A nanobody against a ThiS family protein, one trial at a time

The target is a ThiS family protein from Syntrophorhabdus sp. PtaU1.Bin050, and the binder is a nanobody whose residues are numbered sequentially along the chain.
Target sequence: MQIKIRPNIEVPEIPQAIELDEGACLRDALLVVTPQLVDAKTGKYRDDPDIWEVTLNGISIYALPKGLETRMKEGDAIGMELILISGG
Starting nanobody sequence: QVQLVESGGGLVQAGGSLRLSCAASGFTTDNLITYWYRQAPGKEREWVAAISTGTGNTRYADSVKGRFTISRDNAKNTVYLQMNSLKPEDTAVYYCNVLELLSSNKGQRYWGQGTQVTVSA

The two are predicted to dock like this:
């Protein structure tokens, strides 16, 4: 299934889309796109090393009922917002 | 050609201080976000601190808050990491990383080669 990646600042290391296996969760997607944001051993979200804030379909990961275990669907969009841009 | 050169690493006793420098040249814009990362042997690389040139806004990892200070000297195009109250667990290779903001929605990232910091008990 295709997952869209929507950073507020486009950088070469972040793809605009990824392909995931059926049954994948948000943690699986983040391990592909931003492995530094997810502890590979525990599967838990860690502090953003690039100061990116992550959303799924516009919803903060901290507001998702299942958090990083949220199941992905075809065409889901992962938003990534770099918060240190010009006082933003 | 962009160049990032870290310096200031070394051996220091616990409780001591070091100041790391990241000297930058060759950027086409003045809109940069500079990060310090560190990586200890056998561990994953971790973020330490960040500073924006535009606003001077700073952010710190919880493990270094109150002990480390990131700052910038615009005249020298150099970012510093002042590390106080050093602990053996701060032992790592410290990397400078710069995100150059090329437009309102595009950036380019650059890494330095790293400088070793060793804190003895």
């Amino acid at each position: 299934m295709q997952i869209k990646i929507r950073p507020n600042i486009e950088v070469p290391e972040i793809p605009q889309a990824i392909e995931l296996d059926e049954g994948a969760c948000l943690r699986d997607a983040l391990l592909v796109v931003t492995p530094q944001l997810v502890d590979a051993k525990t599967g838990k979200y860690r502090d953003d090393p690039d100061i990116w804030e992550v959303t799924l379909n516009g919803i903060s990961i901290y507001a998702l009922p299942k958090g990083l275990e949220t199941r992905m669907k075809e065409g889901d969009a992962i938003g990534m917002e770099l918060i240190l841009i010009s006082g933003g | 050609q962009v160049q990032l050169v870290e310096s200031g690493g070394g051996l220091v006793q616990a409780g001591g201080s070091l100041r790391l420098s990241c000297a930058a040249s060759g950027f086409t814009t003045d809109n940069l976000i500079t990060y310090w990362y560190r990586q200890a042997p056998g561990k994953e690389r971790e973020w330490v601190a960040a500073i924006s040139t535009g606003t001077g806004n700073t952010r710190y990892a919880d493990s270094v808050k109150g002990r480390f200070t990131i700052s910038r000297d615009n005249a020298k195009n150099t970012v510093y990491l002042q590390m106080n109250s050093l602990k053996p667990e701060d032992t790592a290779v410290y990397y400078c990383n710069v995100l150059e903001l090329l437009s309102s929605n595009k950036g380019q990232r650059y890494w330095g080669q790293g400088t070793q910091v060793t804190v003895s008990a």
Everything below, structures and outcomes alike, comes from computed predictions rather than measurements, and real binding may differ.

Trial 1 starts from that nanobody. The binder with Asn31His, Ile33Leu and Leu101Pro should bind the target less avidly than the running best, which stays the starting design. In CDR1, Ile33 packs against target Leu82 and Leu84, while Asn31 has no steady contact. In CDR3, Leu101 packs against target Ile9 and Ile85. The variant has no reliably modelled placement, so its new contacts cannot be read. Proline's rigidity may disturb the CDR3 loop, but the three substitutions are not separated.

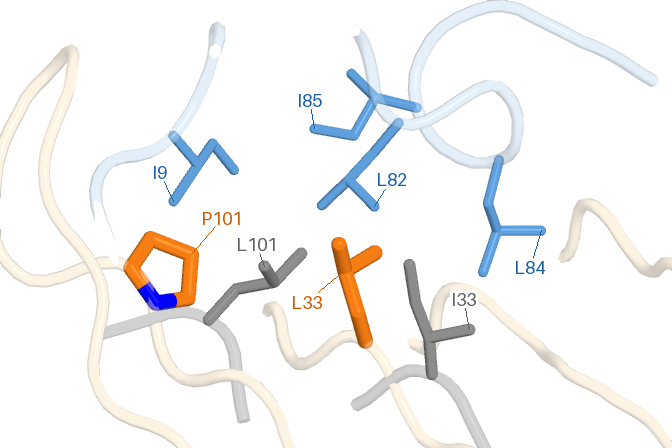
Close-up of Ile33Leu and Leu101Pro, with the old side chains in gray, the new ones in orange and target residues Ile9, Leu82, Leu84 and Ile85 in blue. Throughout, dashed lines are the polar contacts of just the one model drawn; only those that persist from model to model count as bonds in the text.

Trial 2 makes one substitution in CDR2, Thr55Ser, which is predicted to be affinity-neutral. The running best is unchanged. Thr55 packs against target Ser86, and the smaller serine only grazes it. The likely inference is that one methyl group at this spot contributes little.

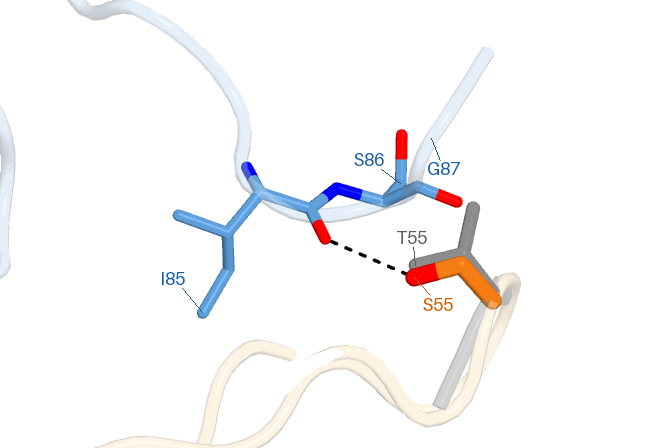
Close-up of Thr55Ser, the old binder laid onto the new pose, with target residues Ile85, Ser86 and Gly87.

Trial 3 works on CDR1 and CDR2. Probably, Ile33Thr, Tyr35Trp, Asn57Tyr and Arg59Tyr together leave the binder binding the target less tightly, and the starting design is kept. Before the change, Ile33 packs on target Leu82 and Leu84, Tyr35 on Asp50 and Ile51, and Arg59 on Ile51 and Leu84, while Asn57 only brushes Leu84. No dependable pose emerges afterwards. Added aromatic bulk may fit poorly here, though the trial cannot say which residue matters most.

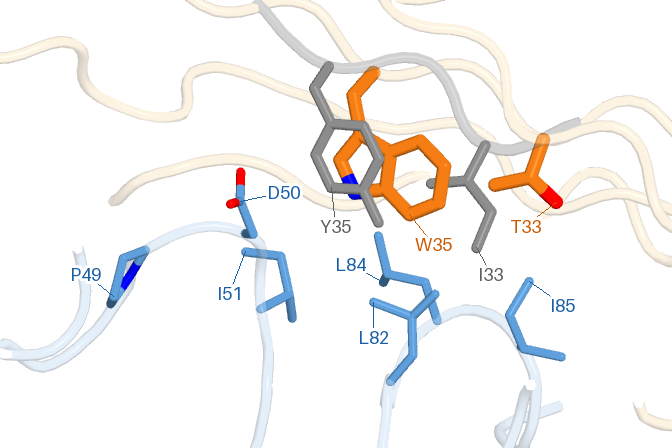
Close-up of Ile33Thr and Tyr35Trp, with target residues Pro49, Asp50, Ile51, Leu82, Leu84 and Ile85.

In trial 4, the binder with Ser52Asn, Gly54Thr, Asn105Thr and Arg109Phe should bind the target more avidly than the running best, and it replaces it. In CDR2, the Asn52 side chain now hydrogen-bonds to the backbone of target Leu84, which Ser52 barely reached; Thr54, like Gly54, has no steady contact. In CDR3, Thr105 keeps the backbone-to-backbone hydrogen bond with target Glu10. Arg109 gives up salt bridges with target Glu13 and Asp50, and Phe109 packs on Val11, Glu13, Ile51 and Leu82 instead. A greasy ring plausibly suits those hydrophobic neighbors, but credit is shared among four substitutions.

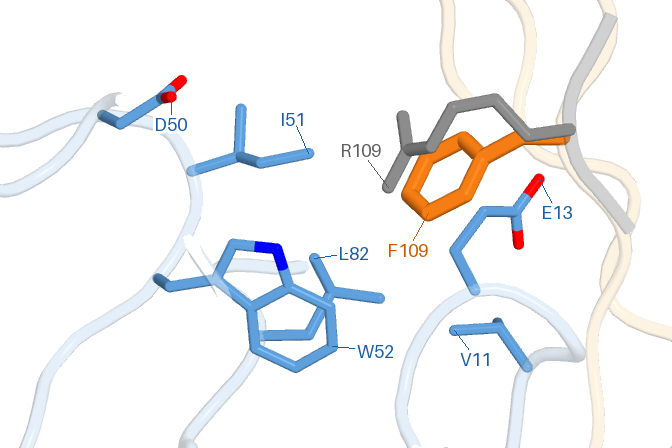
Close-up of Arg109Phe, with target residues Val11, Glu13, Asp50, Ile51, Trp52 and Leu82.

Trial 5 changes a single CDR3 residue: Leu101Arg is predicted to be affinity-enhancing, and the variant becomes the running best. Leu101 packs on target Ile9. Arg101 packs on Ile9, Ile85 and Gly88, and its side chain also hydrogen-bonds to the backbone of Ile85. The longer, polar-tipped side chain probably combines packing with that bond. Nearby, Tyr35 gains packing on target Leu82 and Ile83, while Asn57 loses its contacts with Ile85 and Ser86.

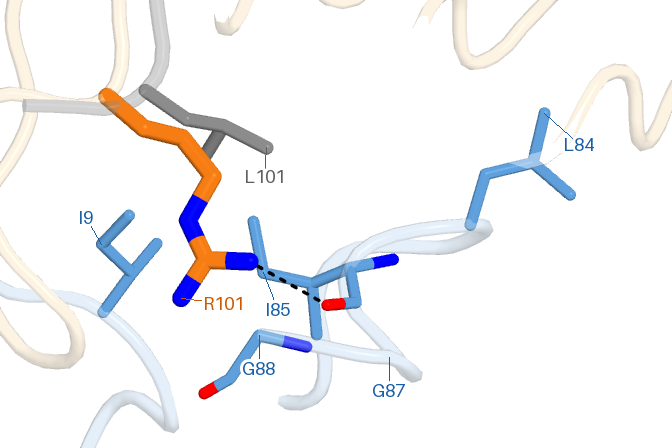
Close-up of Leu101Arg, with target residues Ile9, Leu84, Ile85, Gly87 and Gly88.

Trial 6 combines a CDR2 substitution with two in CDR3. Probably, Thr58Phe, Arg101Tyr and Gly107Trp leave the binder binding the target far less tightly, so the trial 5 design stays. Thr58 only brushes target Leu84. Arg101 holds Ile9, Ile85 and Gly88, and Gly107 shares a backbone-to-backbone hydrogen bond with Glu10. The variant's contacts cannot be read with confidence. Three large rings may crowd the interface, but their effects are not separated.

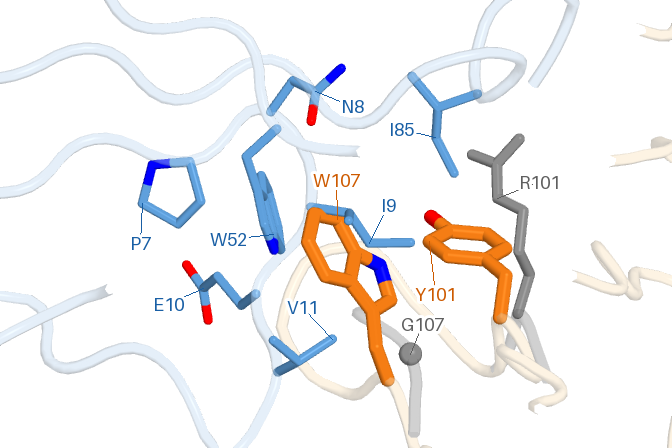
Close-up of Arg101Tyr and Gly107Trp, the variant laid onto the earlier design's pose, with target residues Pro7, Asn8, Ile9, Glu10, Val11, Trp52 and Ile85.

In trial 7, the binder with Arg101Gly alone should bind the target far less avidly than the running best, which is retained. Arg101's packing and its hydrogen bond to the backbone of target Ile85 vanish, and Gly101 makes no steady contact. Tyr35 also loses Leu82 and Ile83. New packing by Trp47 and Arg59 on target Asp50, and by Leu99 on Ile9, does not compensate in the prediction. The simplest inference is that glycine has no side chain to do arginine's work.

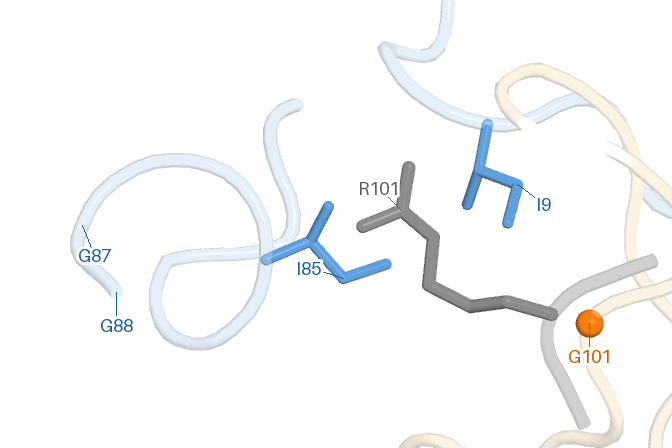
Close-up of Arg101Gly, with target residues Ile9, Ile85, Gly87 and Gly88.

Trial 8 stays in CDR3: the combination Arg101Leu, Thr105Asn and Phe109Arg is predicted to be affinity-reducing, and the running best stands. Leu101 still packs on target Ile9 and Ile85 but lacks the hydrogen bond. Asn105 preserves the backbone bond with Glu10. Arg109 forms a salt bridge with Glu13, yet loses Phe109's packing on Val11, Ile51, Trp52 and Leu82. One charge pair may not repay that lost hydrophobic contact, though the Arg101 change is mixed in.

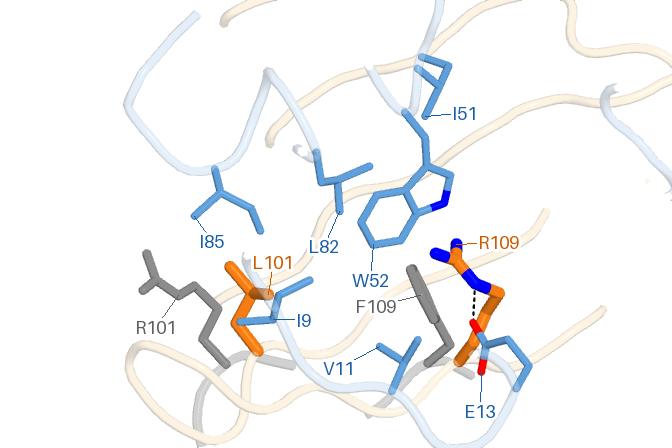
Close-up of Arg101Leu and Phe109Arg, with target residues Ile9, Val11, Glu13, Ile51, Trp52, Leu82 and Ile85.

Trial 9 joins one CDR2 substitution to three in CDR3. Probably, Asn52Phe, Arg101Ile, Thr105Asp and Gly107Ala leave the binder binding the target far less tightly, and the trial 5 design remains in place. The side chains of Asn52 and Arg101 hydrogen-bond to the backbones of target Leu84 and Ile85, while Thr105 and Gly107 pair with Glu10 through their backbones. None of this can be traced in the variant, whose pose is uncertain. Asp105 would put a negative charge near Glu10, a possible source of repulsion, but no single change can be blamed.

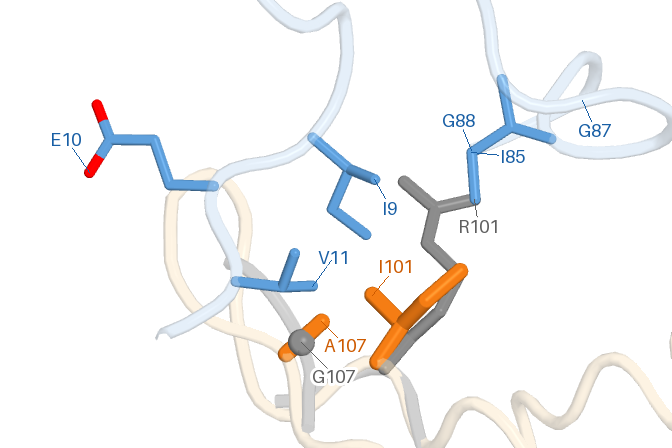
Close-up of Arg101Ile and Gly107Ala, the variant laid onto the earlier design's pose, with target residues Ile9, Glu10, Val11, Ile85, Gly87 and Gly88.

In trial 10, the binder with Thr29Ser, Asn52Asp, Arg101Leu and Phe109Arg should bind the target far less avidly than the running best, which does not change. Residue 29, in CDR1, has no steady contact either way. Asp52 only grazes target Leu84, without Asn52's hydrogen bond. Leu101 retains packing on Ile85 alone, and Arg109 again swaps broad packing for a salt bridge with Glu13. The whole pose shifts, so the loss cannot be assigned to one residue.

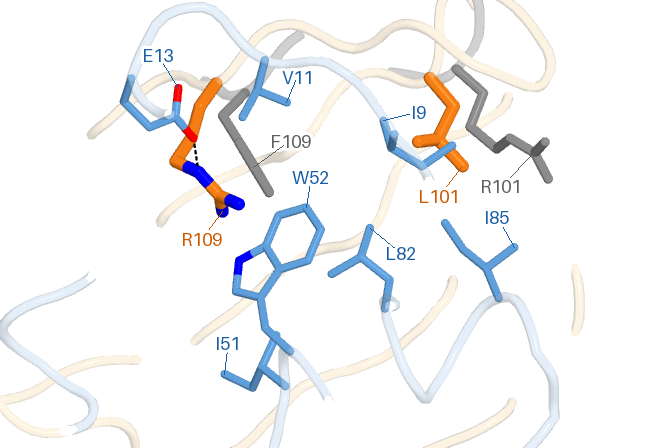
Close-up of Arg101Leu and Phe109Arg, with target residues Ile9, Val11, Glu13, Ile51, Trp52, Leu82 and Ile85.

Trial 11 tests Tyr35Phe in CDR1 with Leu102Ile and Gln108Phe in CDR3, a combination predicted to be affinity-enhancing. It becomes the running best. Phe35 keeps the packing on target Ile51, Leu82 and Ile83 but gives up Tyr35's hydrogen bond to the Ile83 backbone. Residue 102 has no steady contact before or after. Gln108 barely meets Val11, whereas Phe108 packs on Pro12, a plausible match of two nonpolar groups. Leu99 also gains packing on Ile9, and the backbone of Asp62 hydrogen-bonds to target Asp48. The three substitutions share the credit.

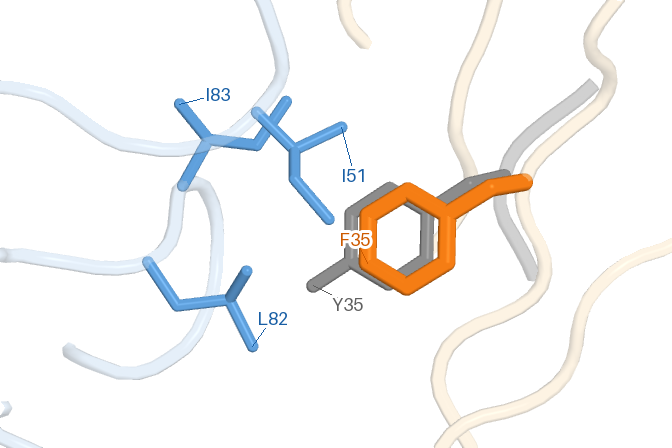
Close-up of Tyr35Phe, with target residues Ile51, Leu82 and Ile83.

Trial 12 changes one CDR3 residue. Probably, Leu99Gln leaves the binder binding the target far less tightly, so the trial 11 design is kept. Leu99 packs on target Ile9 and Leu82; with glutamine, the pose is too uncertain to read. A polar side chain is likely a poor partner for those two hydrophobic residues.

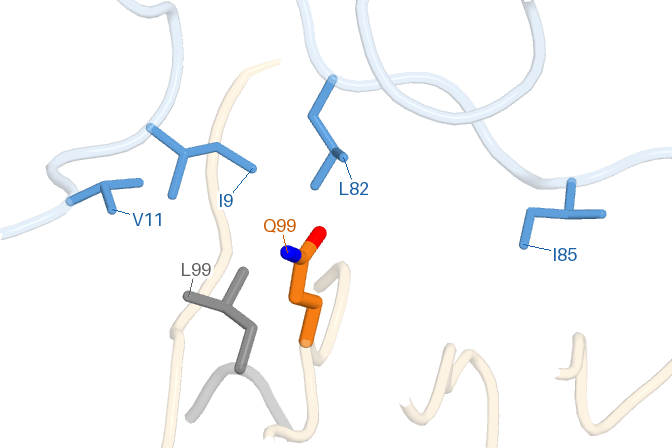
Close-up of Leu99Gln, with target residues Ile9, Val11, Leu82 and Ile85.

In trial 13, the binder with Arg59Tyr in CDR2 should bind the target far less avidly than the running best, which is unchanged. Arg59 forms a salt bridge with target Glu53 and packs on Ile83 and Leu84. Tyr59 keeps only Leu84. Tyrosine carries no positive charge to offer Glu53, which probably explains part of the loss.

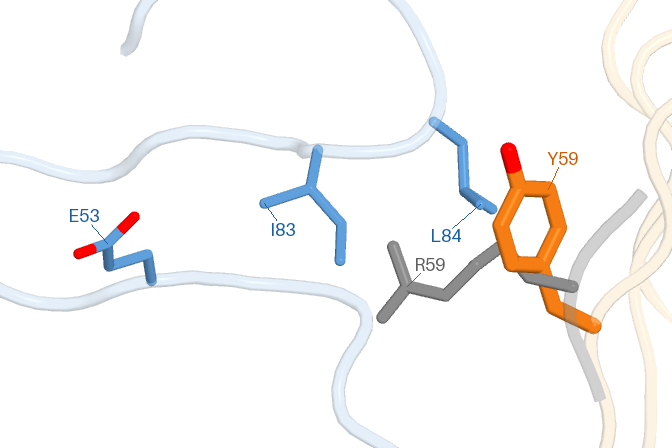
Close-up of Arg59Tyr, with target residues Glu53, Ile83 and Leu84.

Trial 14 combines Asn57Asp in CDR2 with Leu99Phe, Ser104Gly and Gly107Leu in CDR3, and the set is predicted to be strongly affinity-reducing. The trial 11 design holds its place. Asn57 and Ser104 make only marginal contacts, but Leu99 packs on target Ile9 and Leu82, and Gly107 bonds to the Glu10 backbone. The variant's pose is not trustworthy. Extra bulk at 99 and 107 may be hard to accommodate, though the trial does not isolate either.

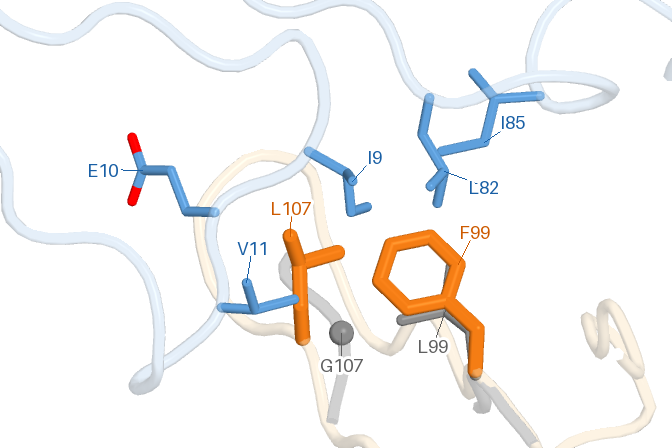
Close-up of Leu99Phe and Gly107Leu, the variant laid onto the earlier design's pose, with target residues Ile9, Glu10, Val11, Leu82 and Ile85.

Trial 15 returns to one CDR3 position. Probably, Leu99Pro leaves the binder binding the target far less tightly, and the running best survives. Leu99's packing on target Ile9 and Leu82 cannot be confirmed in the variant, which lacks a settled pose. Proline is nonpolar too, so its rigid, shorter side chain is the likelier problem.

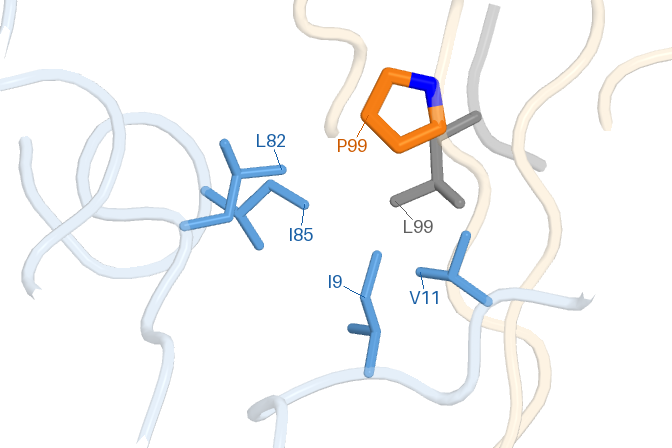
Close-up of Leu99Pro, with target residues Ile9, Val11, Leu82 and Ile85.

In trial 16, the binder with Ile51Val, Asn57Lys and Arg59Trp, all in CDR2, should bind the target far less avidly than the running best, which carries on. The binder's own Ile51 and Asn57 barely reach target Leu84, while Arg59 holds Glu53, Ile83 and Leu84. No new contact can be read reliably. Losing the charge opposite Glu53 is a reasonable suspect, but the other two changes came with it.

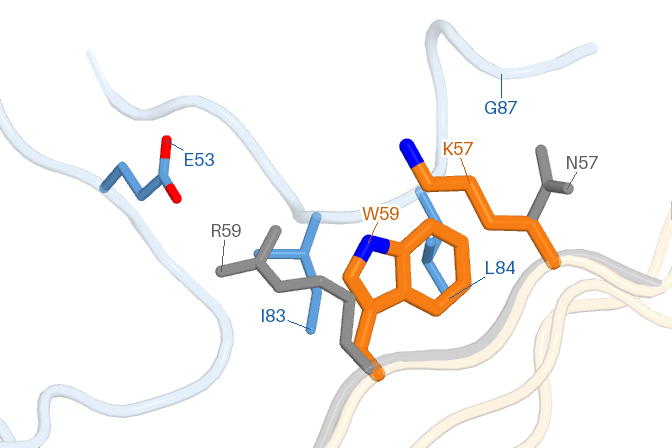
Close-up of Asn57Lys and Arg59Trp, the variant laid onto the earlier design's pose, with target residues Glu53, Ile83, Leu84 and Gly87.

Trial 17 places Arg101Leu, Phe108Gln and Phe109Arg together in CDR3, a set predicted to be strongly affinity-reducing. The trial 11 design is still the one to beat. Leu101 packs on target Ile9 and Ile85 without the hydrogen bond, Gln108 hardly meets Pro12, and Arg109 trades its wide packing for a salt bridge with Glu13. Phe35 also loses Leu82 and Ile83. The shared loss of nonpolar contact is the likely theme, with no way to apportion it.

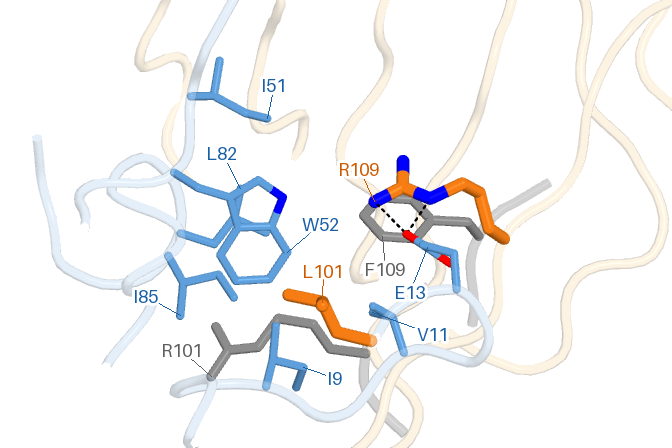
Close-up of Arg101Leu and Phe109Arg, with target residues Ile9, Val11, Glu13, Ile51, Trp52, Leu82 and Ile85.

Trial 18 spans CDR1 and CDR3. Probably, Ile33Val, Lys106His, Phe108Tyr and Phe109Tyr leave the binder binding the target less tightly, and the variant is not carried forward. Val33 keeps target Leu84 but loses Ile85. His106 gains a hydrogen bond to Glu10, and Tyr108 still packs on Pro12. Tyr109 retains Val11 and Glu13 but loses Ile51, Trp52 and Leu82. The added hydroxyl may suit that nonpolar patch poorly, although four changes are entangled.

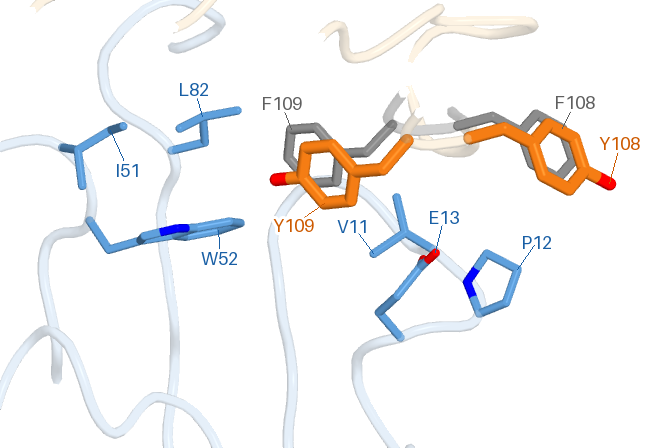
Close-up of Phe108Tyr and Phe109Tyr, with target residues Val11, Pro12, Glu13, Ile51, Trp52 and Leu82.

The overall best is therefore the trial 11 design, predicted to bind far better than the starting nanobody, with moderate confidence in its modelled interface.
Final nanobody sequence: QVQLVESGGGLVQAGGSLRLSCAASGFTTDNLITFWYRQAPGKEREWVAAINTTTGNTRYADSVKGRFTISRDNAKNTVYLQMNSLKPEDTAVYYCNVLERISSTKGFFYWGQGTQVTVSA

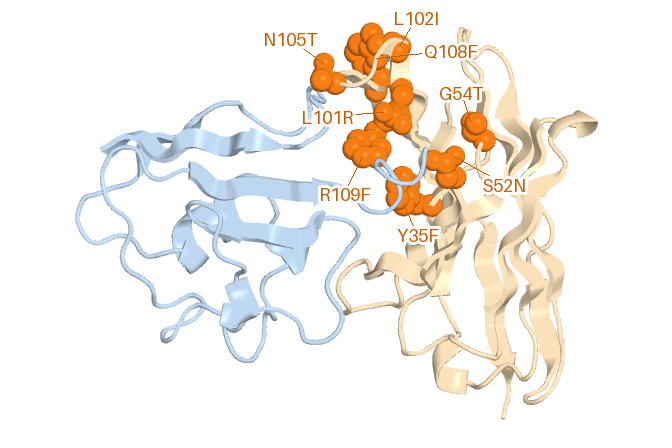
The whole final complex, with the target in pale blue, the binder in pale orange and the side chains that differ from the start as orange spheres.

For this target, the predictions most clearly favor three binder side chains, each tested alone. Position 101 wants arginine, which packs near target Ile9 and Ile85 and bonds to the Ile85 backbone; leucine and glycine both fare worse. Position 99 wants leucine against Ile9 and Leu82, and neither glutamine nor proline replaces it. Position 59 wants arginine, which pairs with Glu53; tyrosine does not substitute.

Other preferences are less certain because the substitutions came in groups. Position 109 appears to favor phenylalanine over arginine or tyrosine, across Val11, Ile51, Trp52 and Leu82. Phenylalanine at 108 suits Pro12, and an aromatic residue at 35, either tyrosine or phenylalanine, serves well, though tryptophan appears only in a weaker combination. Isoleucine at 33 and asparagine at 52 are the safer choices. Keep glycine at 107, and preserve the backbone pairing of 105 and 107 with Glu10; threonine and asparagine at 105 both maintain it. Position 55 tolerates serine. Above all, the predictions advise against trading the nonpolar packing at 109 for a salt bridge with Glu13, or stacking bulky changes across CDR2 and CDR3.